# Designing a minibinder for a mannitol enzyme IIA

The target is the mannitol-specific phosphotransferase enzyme IIA component from Actinomycetes.

Target sequence: MADVLARNGIRLGLTAADKWDAIAQSGALLDELGAVDPGYAQTMVDRERSVTTYIGEGVAIPHGTDAARALVRRTTLGVLQFPDGVDWNGNTVTICVAIAAKGDEHVAVLSALARILMEPDQAHTLRTSSTADDVYDLLHSIGKGIDE

Starting binder: NKIVEKIKEYEKQLRELGATKNANDFREMLDLAEKYEGSPRSKFFQMLVEFIGYQAKELLERKKKAQ

Computed backbone of the complex, before any changes:
């Protein structure tokens, strides 16, 4: 069973100068994980310019344009925590969940993530934990149904 | 309520086009809608459903064109 989130895909204690830096770090992480072909990070910038990927409650979900599905090698999540916050058009983001999803898997990934984010204690752990294992334990189940 | 109707409509359309796994995701979201009805977090849930719904609309358009 392929795991869409690995422990080395969780980066805590990060800083970013602005939302564009946070998006660049998100794309670099997906590239480092082997999830995407070259050019995916630029599509994430294009996507944020079109419609923001801020979804509320301190969370953004940087991901590529619909056409960028062609650049995804495998469905993969990255988690980037910015404890000091990143300004996102007047909102403060502390968590980026970077998404590379193949085909029609975006809906399933986002639906699973929503169930976690709607639990206040779990969302708090994502924003504040200094332990990658805690974040992994919350999120590793997201991929269980996707690759089947 | 408006969000429940959206979830049901996306479920129906996805199931009709054979995207059963995605349709089941929307069916399961009805429990969340009920759980958080009337709470401050219901606005956050509505934003999440709207965002997921945009992705579902793109998926539906691709499947219709493939037919």
């Amino acid at each position: 069973m392929a795991d869409v989130l690995a422990r080395n895909g969780i980066r805590l204690g990060l800083t970013a100068a602005d939302k564009w830096d946070a998006i660049a770090q998100s794309g670099a992480l997906l590239d480092e994980l082997g999830a995407v072909d070259p050019g995916y990070a630029q599509t994430m910038v294009d996507r944020e310019r079109s419609v923001t990927t801020y979804i509320g409650e301190g969370v953004a979900i940087p991901h590529g344009t619909d056409a960028a599905r062609a650049l995804v090698r495998r469905t993969t999540l990255g988690v980037l925590q910015f404890p000091d916050g990143v300004d996102w058009n007047g909102n403060t983001v502390t968590i980026c969940v970077a998404i590379a999803a193949k085909g029609d898997e975006h809906v399933a990934v986002l639906s699973a993530l929503a169930r976690i984010l709607m639990e206040p204690d779990q969302a708090h752990t994502l924003r504040t934990s200094s332990t990658a294992d805690d974040v992994y334990d919350l999120l590793h189940s997201i991929g269980k149904g996707i690759d089947e | 309520n408006k969000i429940v109707e959206k979830i049901k409509e996306y479920e129906k359309q996805l199931r009709e086009l054979g995207a059963t796994k995605n349709a089941n995701d929307f069916r399961e979201m009805l429990d969340l809608a009920e759980k958080y009805e009337g709470s401050p977090r219901s606005k956050f849930f509505q934003m999440l459903v709207e965002f997921i719904g945009y992705q579902a609309k793109e998926l539906l358009e691709r499947k219709k064109k493939a037919q």

All structures and binding outcomes here are computed predictions, untested by experiment.

## Candidate 1

Problem: What is the predicted binding outcome of R62S, in the binder's third helix?

Solution: Greatly impaired binding is predicted. R62 forms a salt bridge with target D66, lies against target R69 despite their like charges, and hydrogen-bonds to the target's G103 backbone. Serine, short and neutral, yields no reliable complex. The starting binder remains the template, the design on which substitutions are made.

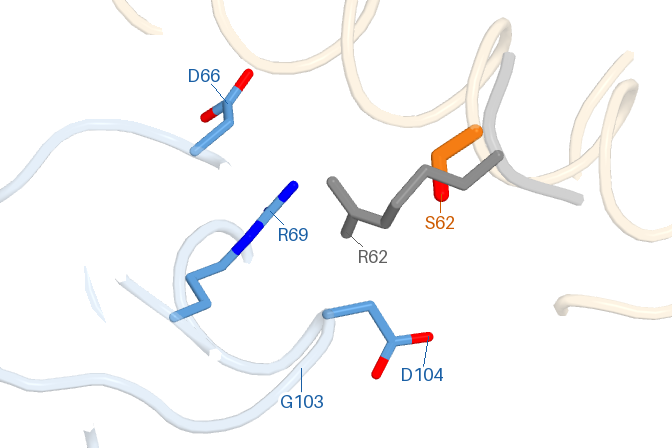
R62S, with the old side chain gray, the new one orange, and target D66, R69, G103 and D104 blue. Only one of the repeated predictions is pictured each time, with dashes for its possible hydrogen bonds; a bond that most other predictions lack is treated as absent in the text.

## Candidate 2

Problem: Which way does predicted affinity move with N22Y and K35Y, both in helix 2?

Solution: Sharply downward in the model. N22 touches target V107, and K35 pairs with target E119. The double tyrosine variant cannot be placed confidently, and this candidate alone cannot apportion the blame.

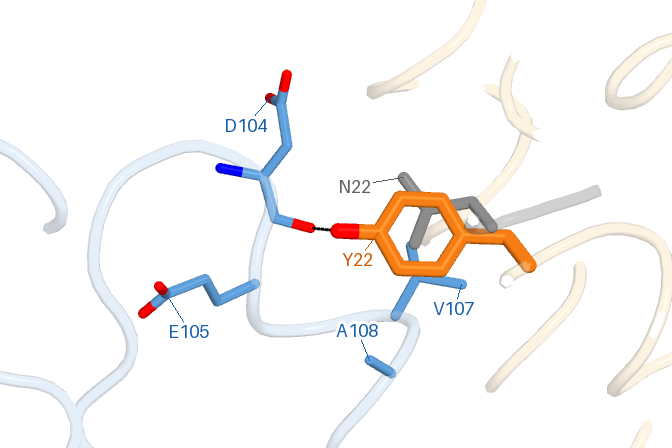
N22Y beside target D104, E105, V107 and A108.

## Candidate 3

Problem: How is R62E expected to change binding?

Solution: It severely erodes predicted binding, leaving no dependable pose. Glutamate would bring negative charge toward target D66, plausibly turning attraction into repulsion.

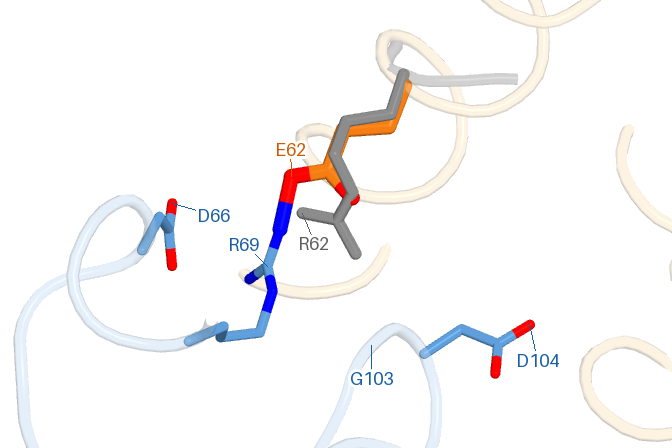
R62E near target D66, R69, G103 and D104.

## Candidate 4

Problem: What binding outcome is computed for L48F, in helix 3?

Solution: Impaired binding is expected. Leucine nestles among target I55, A114 and M118. Phenylalanine keeps I55 and A114 but exchanges M118 for target L113 and L117. Binder N22 also loses target V107 while nearby contacts form, suggesting that the ring shifts the fit.

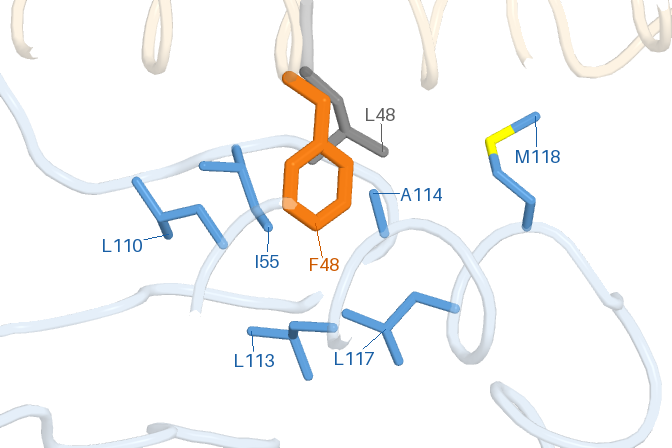
L48F among target I55, L113, A114, L117 and M118.

## Candidate 5

Problem: In which direction does modelled affinity move with N22Y alone?

Solution: A steep fall is predicted. Tyrosine retains target V107, adds target D104 and A108, and hydrogen-bonds to the D104 backbone. However, binder K21 and R62 lose their hydrogen bonds to the target backbone, so the added bulk may displace better interactions. This substitution could account for candidate 2 by itself.

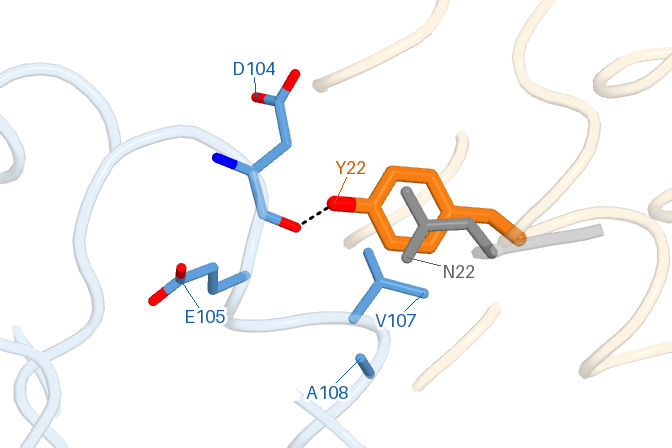
N22Y with target D104, V107 and A108.

## Candidate 6

Problem: What does E58D, in helix 3, do to predicted binding?

Solution: It erodes binding in the model. Aspartate remains near the like-charged target D66 and gains a salt bridge to target R69, while binder R62 loses its bridge to D66. That trade appears unfavorable.

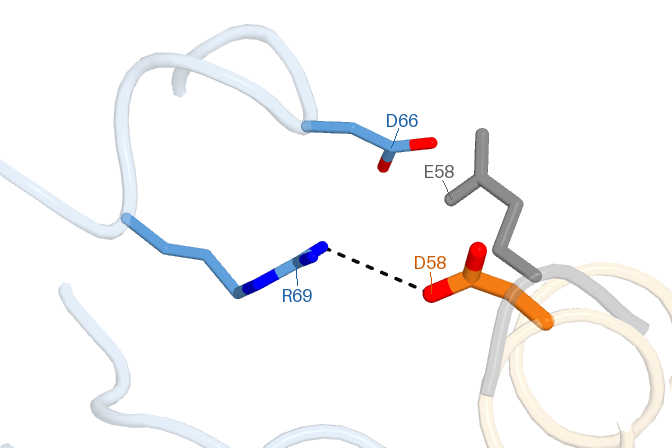
E58D beside target D66 and R69.

## Candidate 7

Problem: How would you characterise predicted binding with N22V and D25E, in helix 2?

Solution: It is computed to be impaired. Valine still touches target V107, and glutamate preserves the contact with target S111 and the salt bridge to target R115. The contacts do not explain the decline.

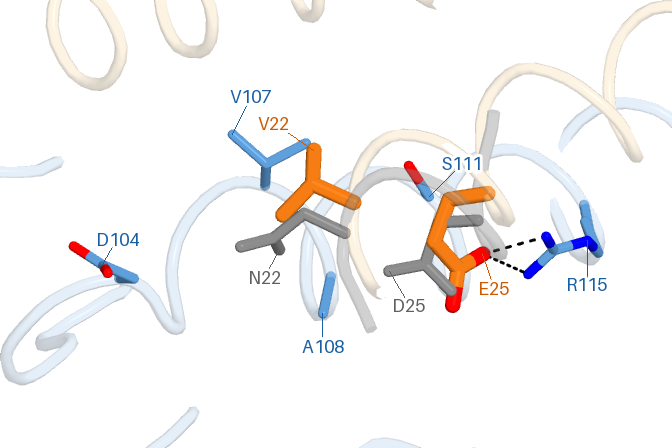
N22V and D25E near target V107, S111 and R115.

## Candidate 8

Problem: Where does computed affinity go with R62D and K63N, late in helix 3?

Solution: Far downward, by prediction, with no trustworthy pose. K63 only grazes target D104, whereas R62 pairs with target D66. Charge reversal at binder position 62 is the likelier cause, though neither substitution is isolated.

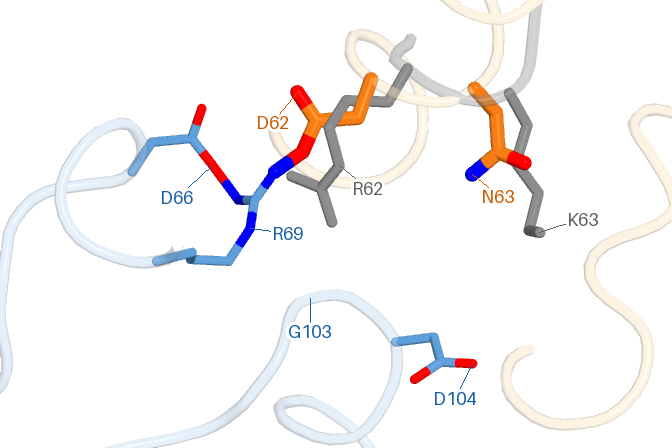
R62D and K63N near target D66, R69 and D104.

## Candidate 9

Problem: How do D25L and E58R change modelled binding?

Solution: They leave predicted binding about as is. Leucine gives up the salt bridge to target R115 and rests against target V107, A108 and S111. Arginine replaces repulsion from target D66 with a salt bridge. Gains and losses may cancel, and the template stays.

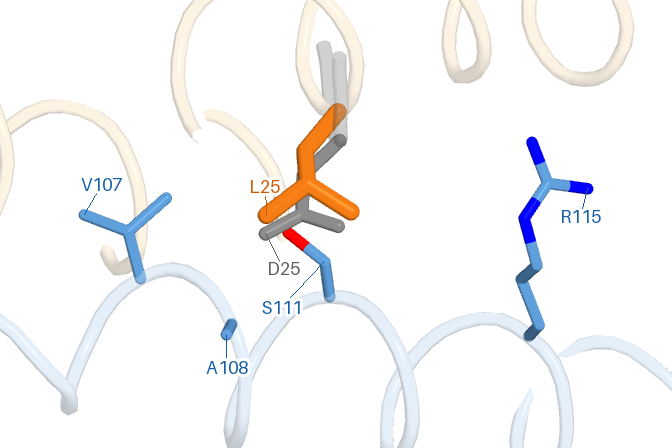
D25L beside target V107, A108, S111 and R115.

## Candidate 10

Problem: What binding outcome should we expect from R62K?

Solution: Severely impaired binding is predicted, without a credible complex. Lysine keeps the positive charge, so arginine's longer reach and forked tip may be needed to engage target D66 and G103 together.

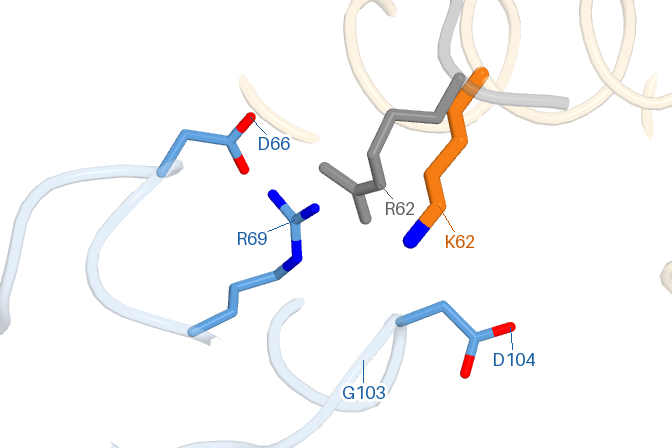
R62K overlaid on the template's pose, with target D66, R69, G103 and D104.

## Candidate 11

Problem: Which way does K21F, in helix 2, send predicted affinity?

Solution: A long way down in the model, and the binder's placement becomes uncertain. Lysine touches target G145 and hydrogen-bonds to its backbone, a bond that a phenyl ring cannot supply.

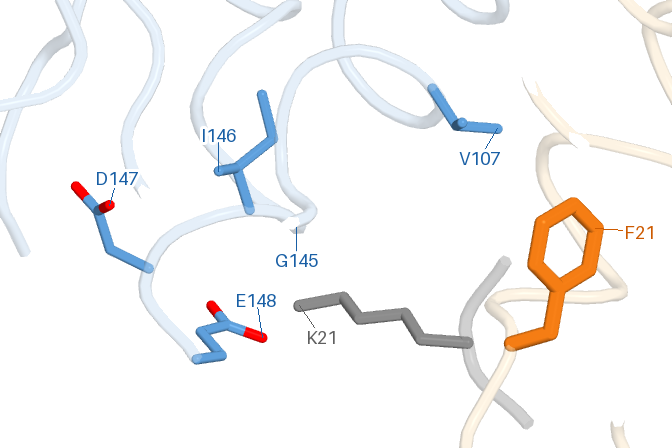
K21F overlaid on the template's pose, with target G145, I146, D147 and E148.

## Candidate 12

Problem: How does E58Q change computed binding?

Solution: It boosts predicted binding. Glutamine keeps glutamate's length and its contact with target D66, while probably relieving the repulsion. Binder K21 also gains a hydrogen bond to the target's I146 backbone, and binder F26 meets target V107. This becomes the template.

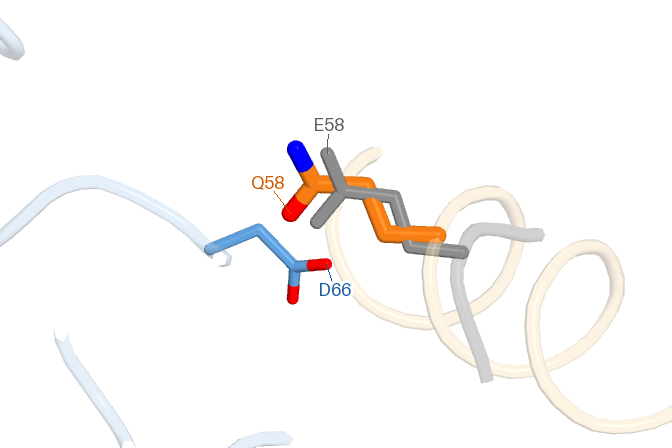
E58Q beside target D66.

## Candidate 13

Problem: What is the modelled binding outcome of K21P?

Solution: Binding is predicted to be greatly impaired, and no convincing pose emerges. Proline cannot reproduce lysine's hydrogen bonds to the backbone of target G145 and I146, and it may also disturb helix 2.

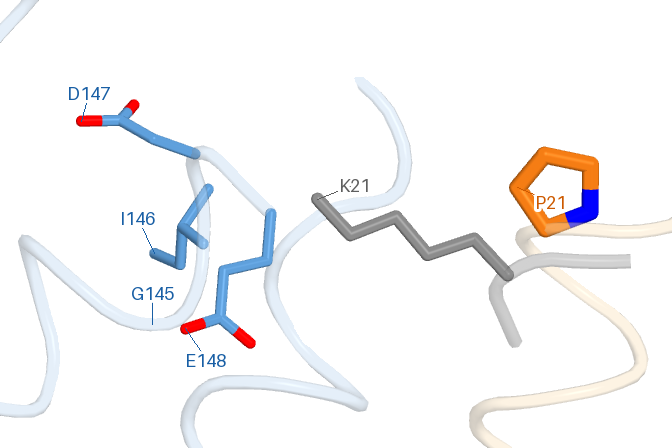
K21P near target G145, I146, D147 and E148.

## Candidate 14

Problem: With Q58 in place, which direction does predicted affinity take on R62K?

Solution: Again the modelled drop is large. In this template, arginine forms salt bridges with target D66 and D104. Lysine gives no reliable placement, reinforcing the inference that charge alone is insufficient.

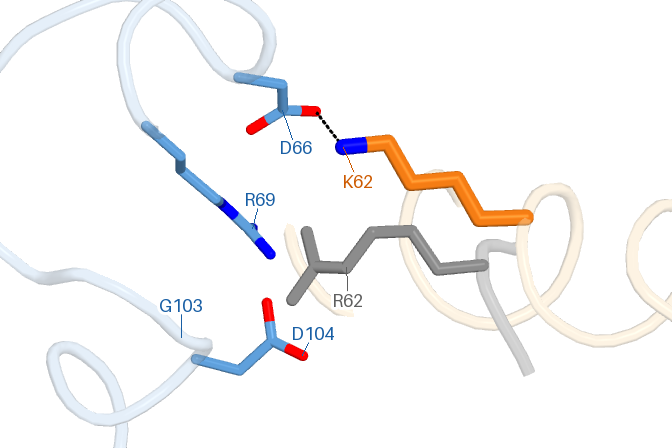
R62K with target D66, R69, G103 and D104.

## Candidate 15

Problem: How does M29S, in helix 2, alter expected binding?

Solution: It badly erodes predicted binding, leaving the pose unresolved. Methionine merely brushes target S111, so interface contacts explain little. A sizeable hydrophobic side chain here may support the binder's own fold.

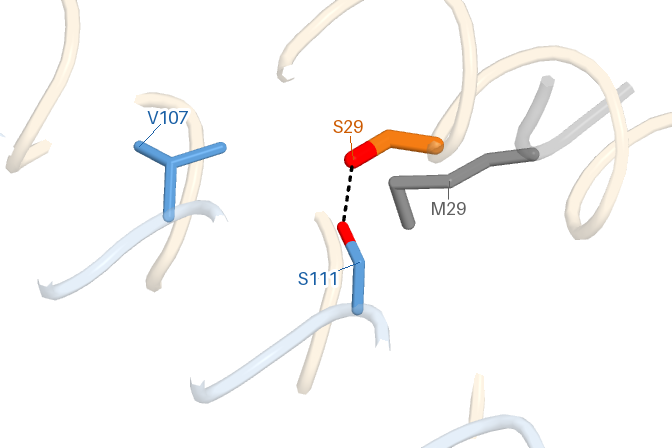
M29S near target V107 and S111.

## Candidate 16

Problem: What binding outcome is predicted for M29L with K63M?

Solution: Improved binding is expected. Leucine, like methionine, only skims target S111, while M63 gives up lysine's salt bridge to target D104. Binder F51 and Q55 also lose contact with target H63, so the contacts leave the gain unexplained. Better packing within the binder is possible, but neither substitution can be credited alone. Both enter the template.

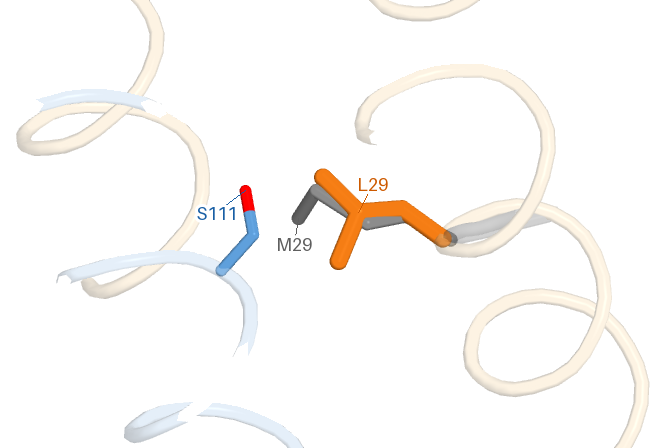
M29L beside target S111.

## Candidate 17

Problem: Where does modelled affinity move with F44R and I52F, both in helix 3?

Solution: A sharp fall is predicted, with no dependable complex. F44 covers target I55, G56, E57, L117 and M118, and I52 meets target L110. Charge on a largely nonpolar patch, crowding at L110, or both could be responsible.

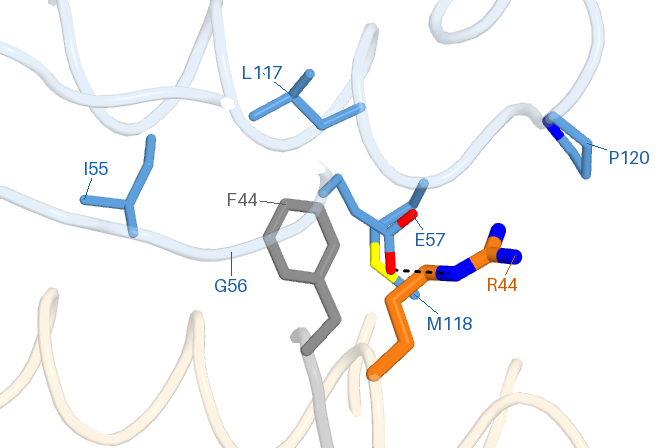
F44R among target I55, G56, E57, L117 and M118.

## Candidate 18

Problem: What do M47K and L48Y, in helix 3, do to computed binding?

Solution: They strongly erode it in the model. Lysine loses methionine's contact with target I55. Tyrosine keeps target I55 and A114 and hydrogen-bonds to the target's L110 backbone but, like phenylalanine, leaves target M118. The new bond apparently cannot repay the lost hydrophobic packing.

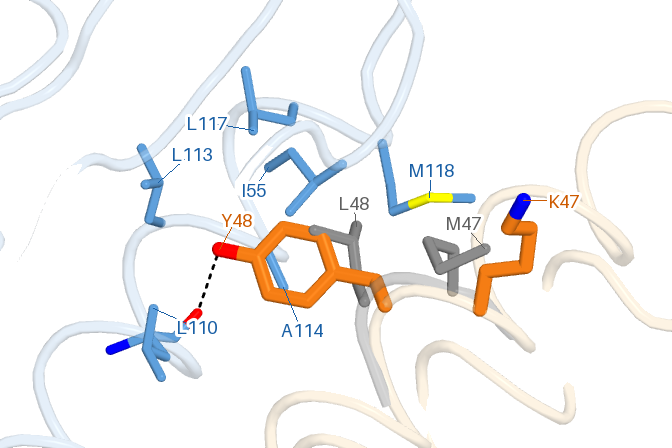
M47K and L48Y near target I55, L110, A114 and M118.

## Candidate 19

Problem: How would you characterise expected binding with L48Y and M63K?

Solution: Impaired binding is predicted. Lysine restores the salt bridge to target D104, while tyrosine again reaches target L110 and loses target M118. Every aromatic tried at binder position 48 loses that contact, making it a plausible cause, though reversing K63M may also contribute.

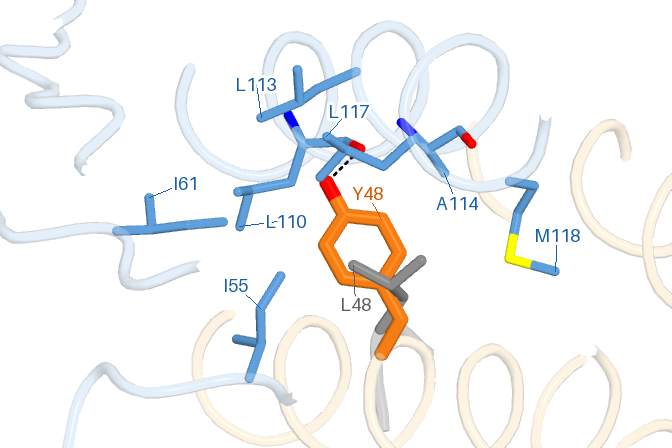
L48Y among target I55, L110, A114, L117 and M118.

## The resulting design

The best design is candidate 16, which carries M29L, E58Q and K63M and is predicted to bind far better than the starting binder.

Final sequence: NKIVEKIKEYEKQLRELGATKNANDFRELLDLAEKYEGSPRSKFFQMLVEFIGYQAKQLLERMKKAQ

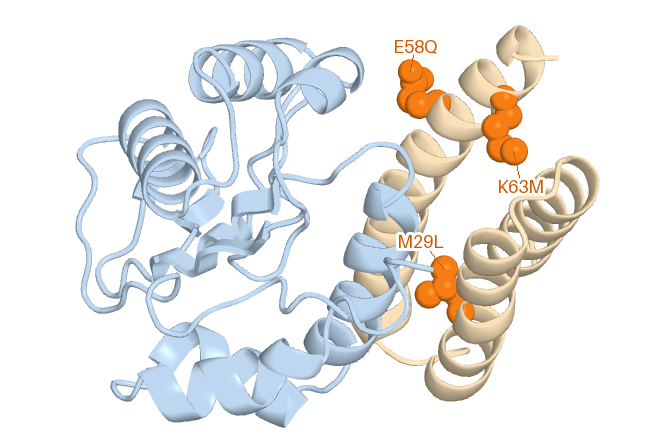
The final complex, with the target pale blue, the binder pale orange, and side chains changed from the start as orange spheres.

## What does this target want?

The predictions favor a hydrophobic face on binder helix 3, with F44, F45, M47, L48, F51 and I52 covering the patch around target I55, L110 and M118. Leucine suits position 48 better than the aromatics tried. Alongside, binder K35 and R41 pair with target E119 and E57, though neither is tested alone.

Near target D66, the predictions favor arginine at binder position 62, where even lysine fares poorly, and neutral glutamine over either acid at 58. In helix 2 they favor keeping K21, the compact N22 and a hydrophobic residue at 29, where leucine does well in combination with M63.

They disfavor aromatics at binder positions 21 and 22, proline at 21 and serine at 29. Positive charge at 44 or 47 also looks best avoided, although that evidence comes only from paired substitutions.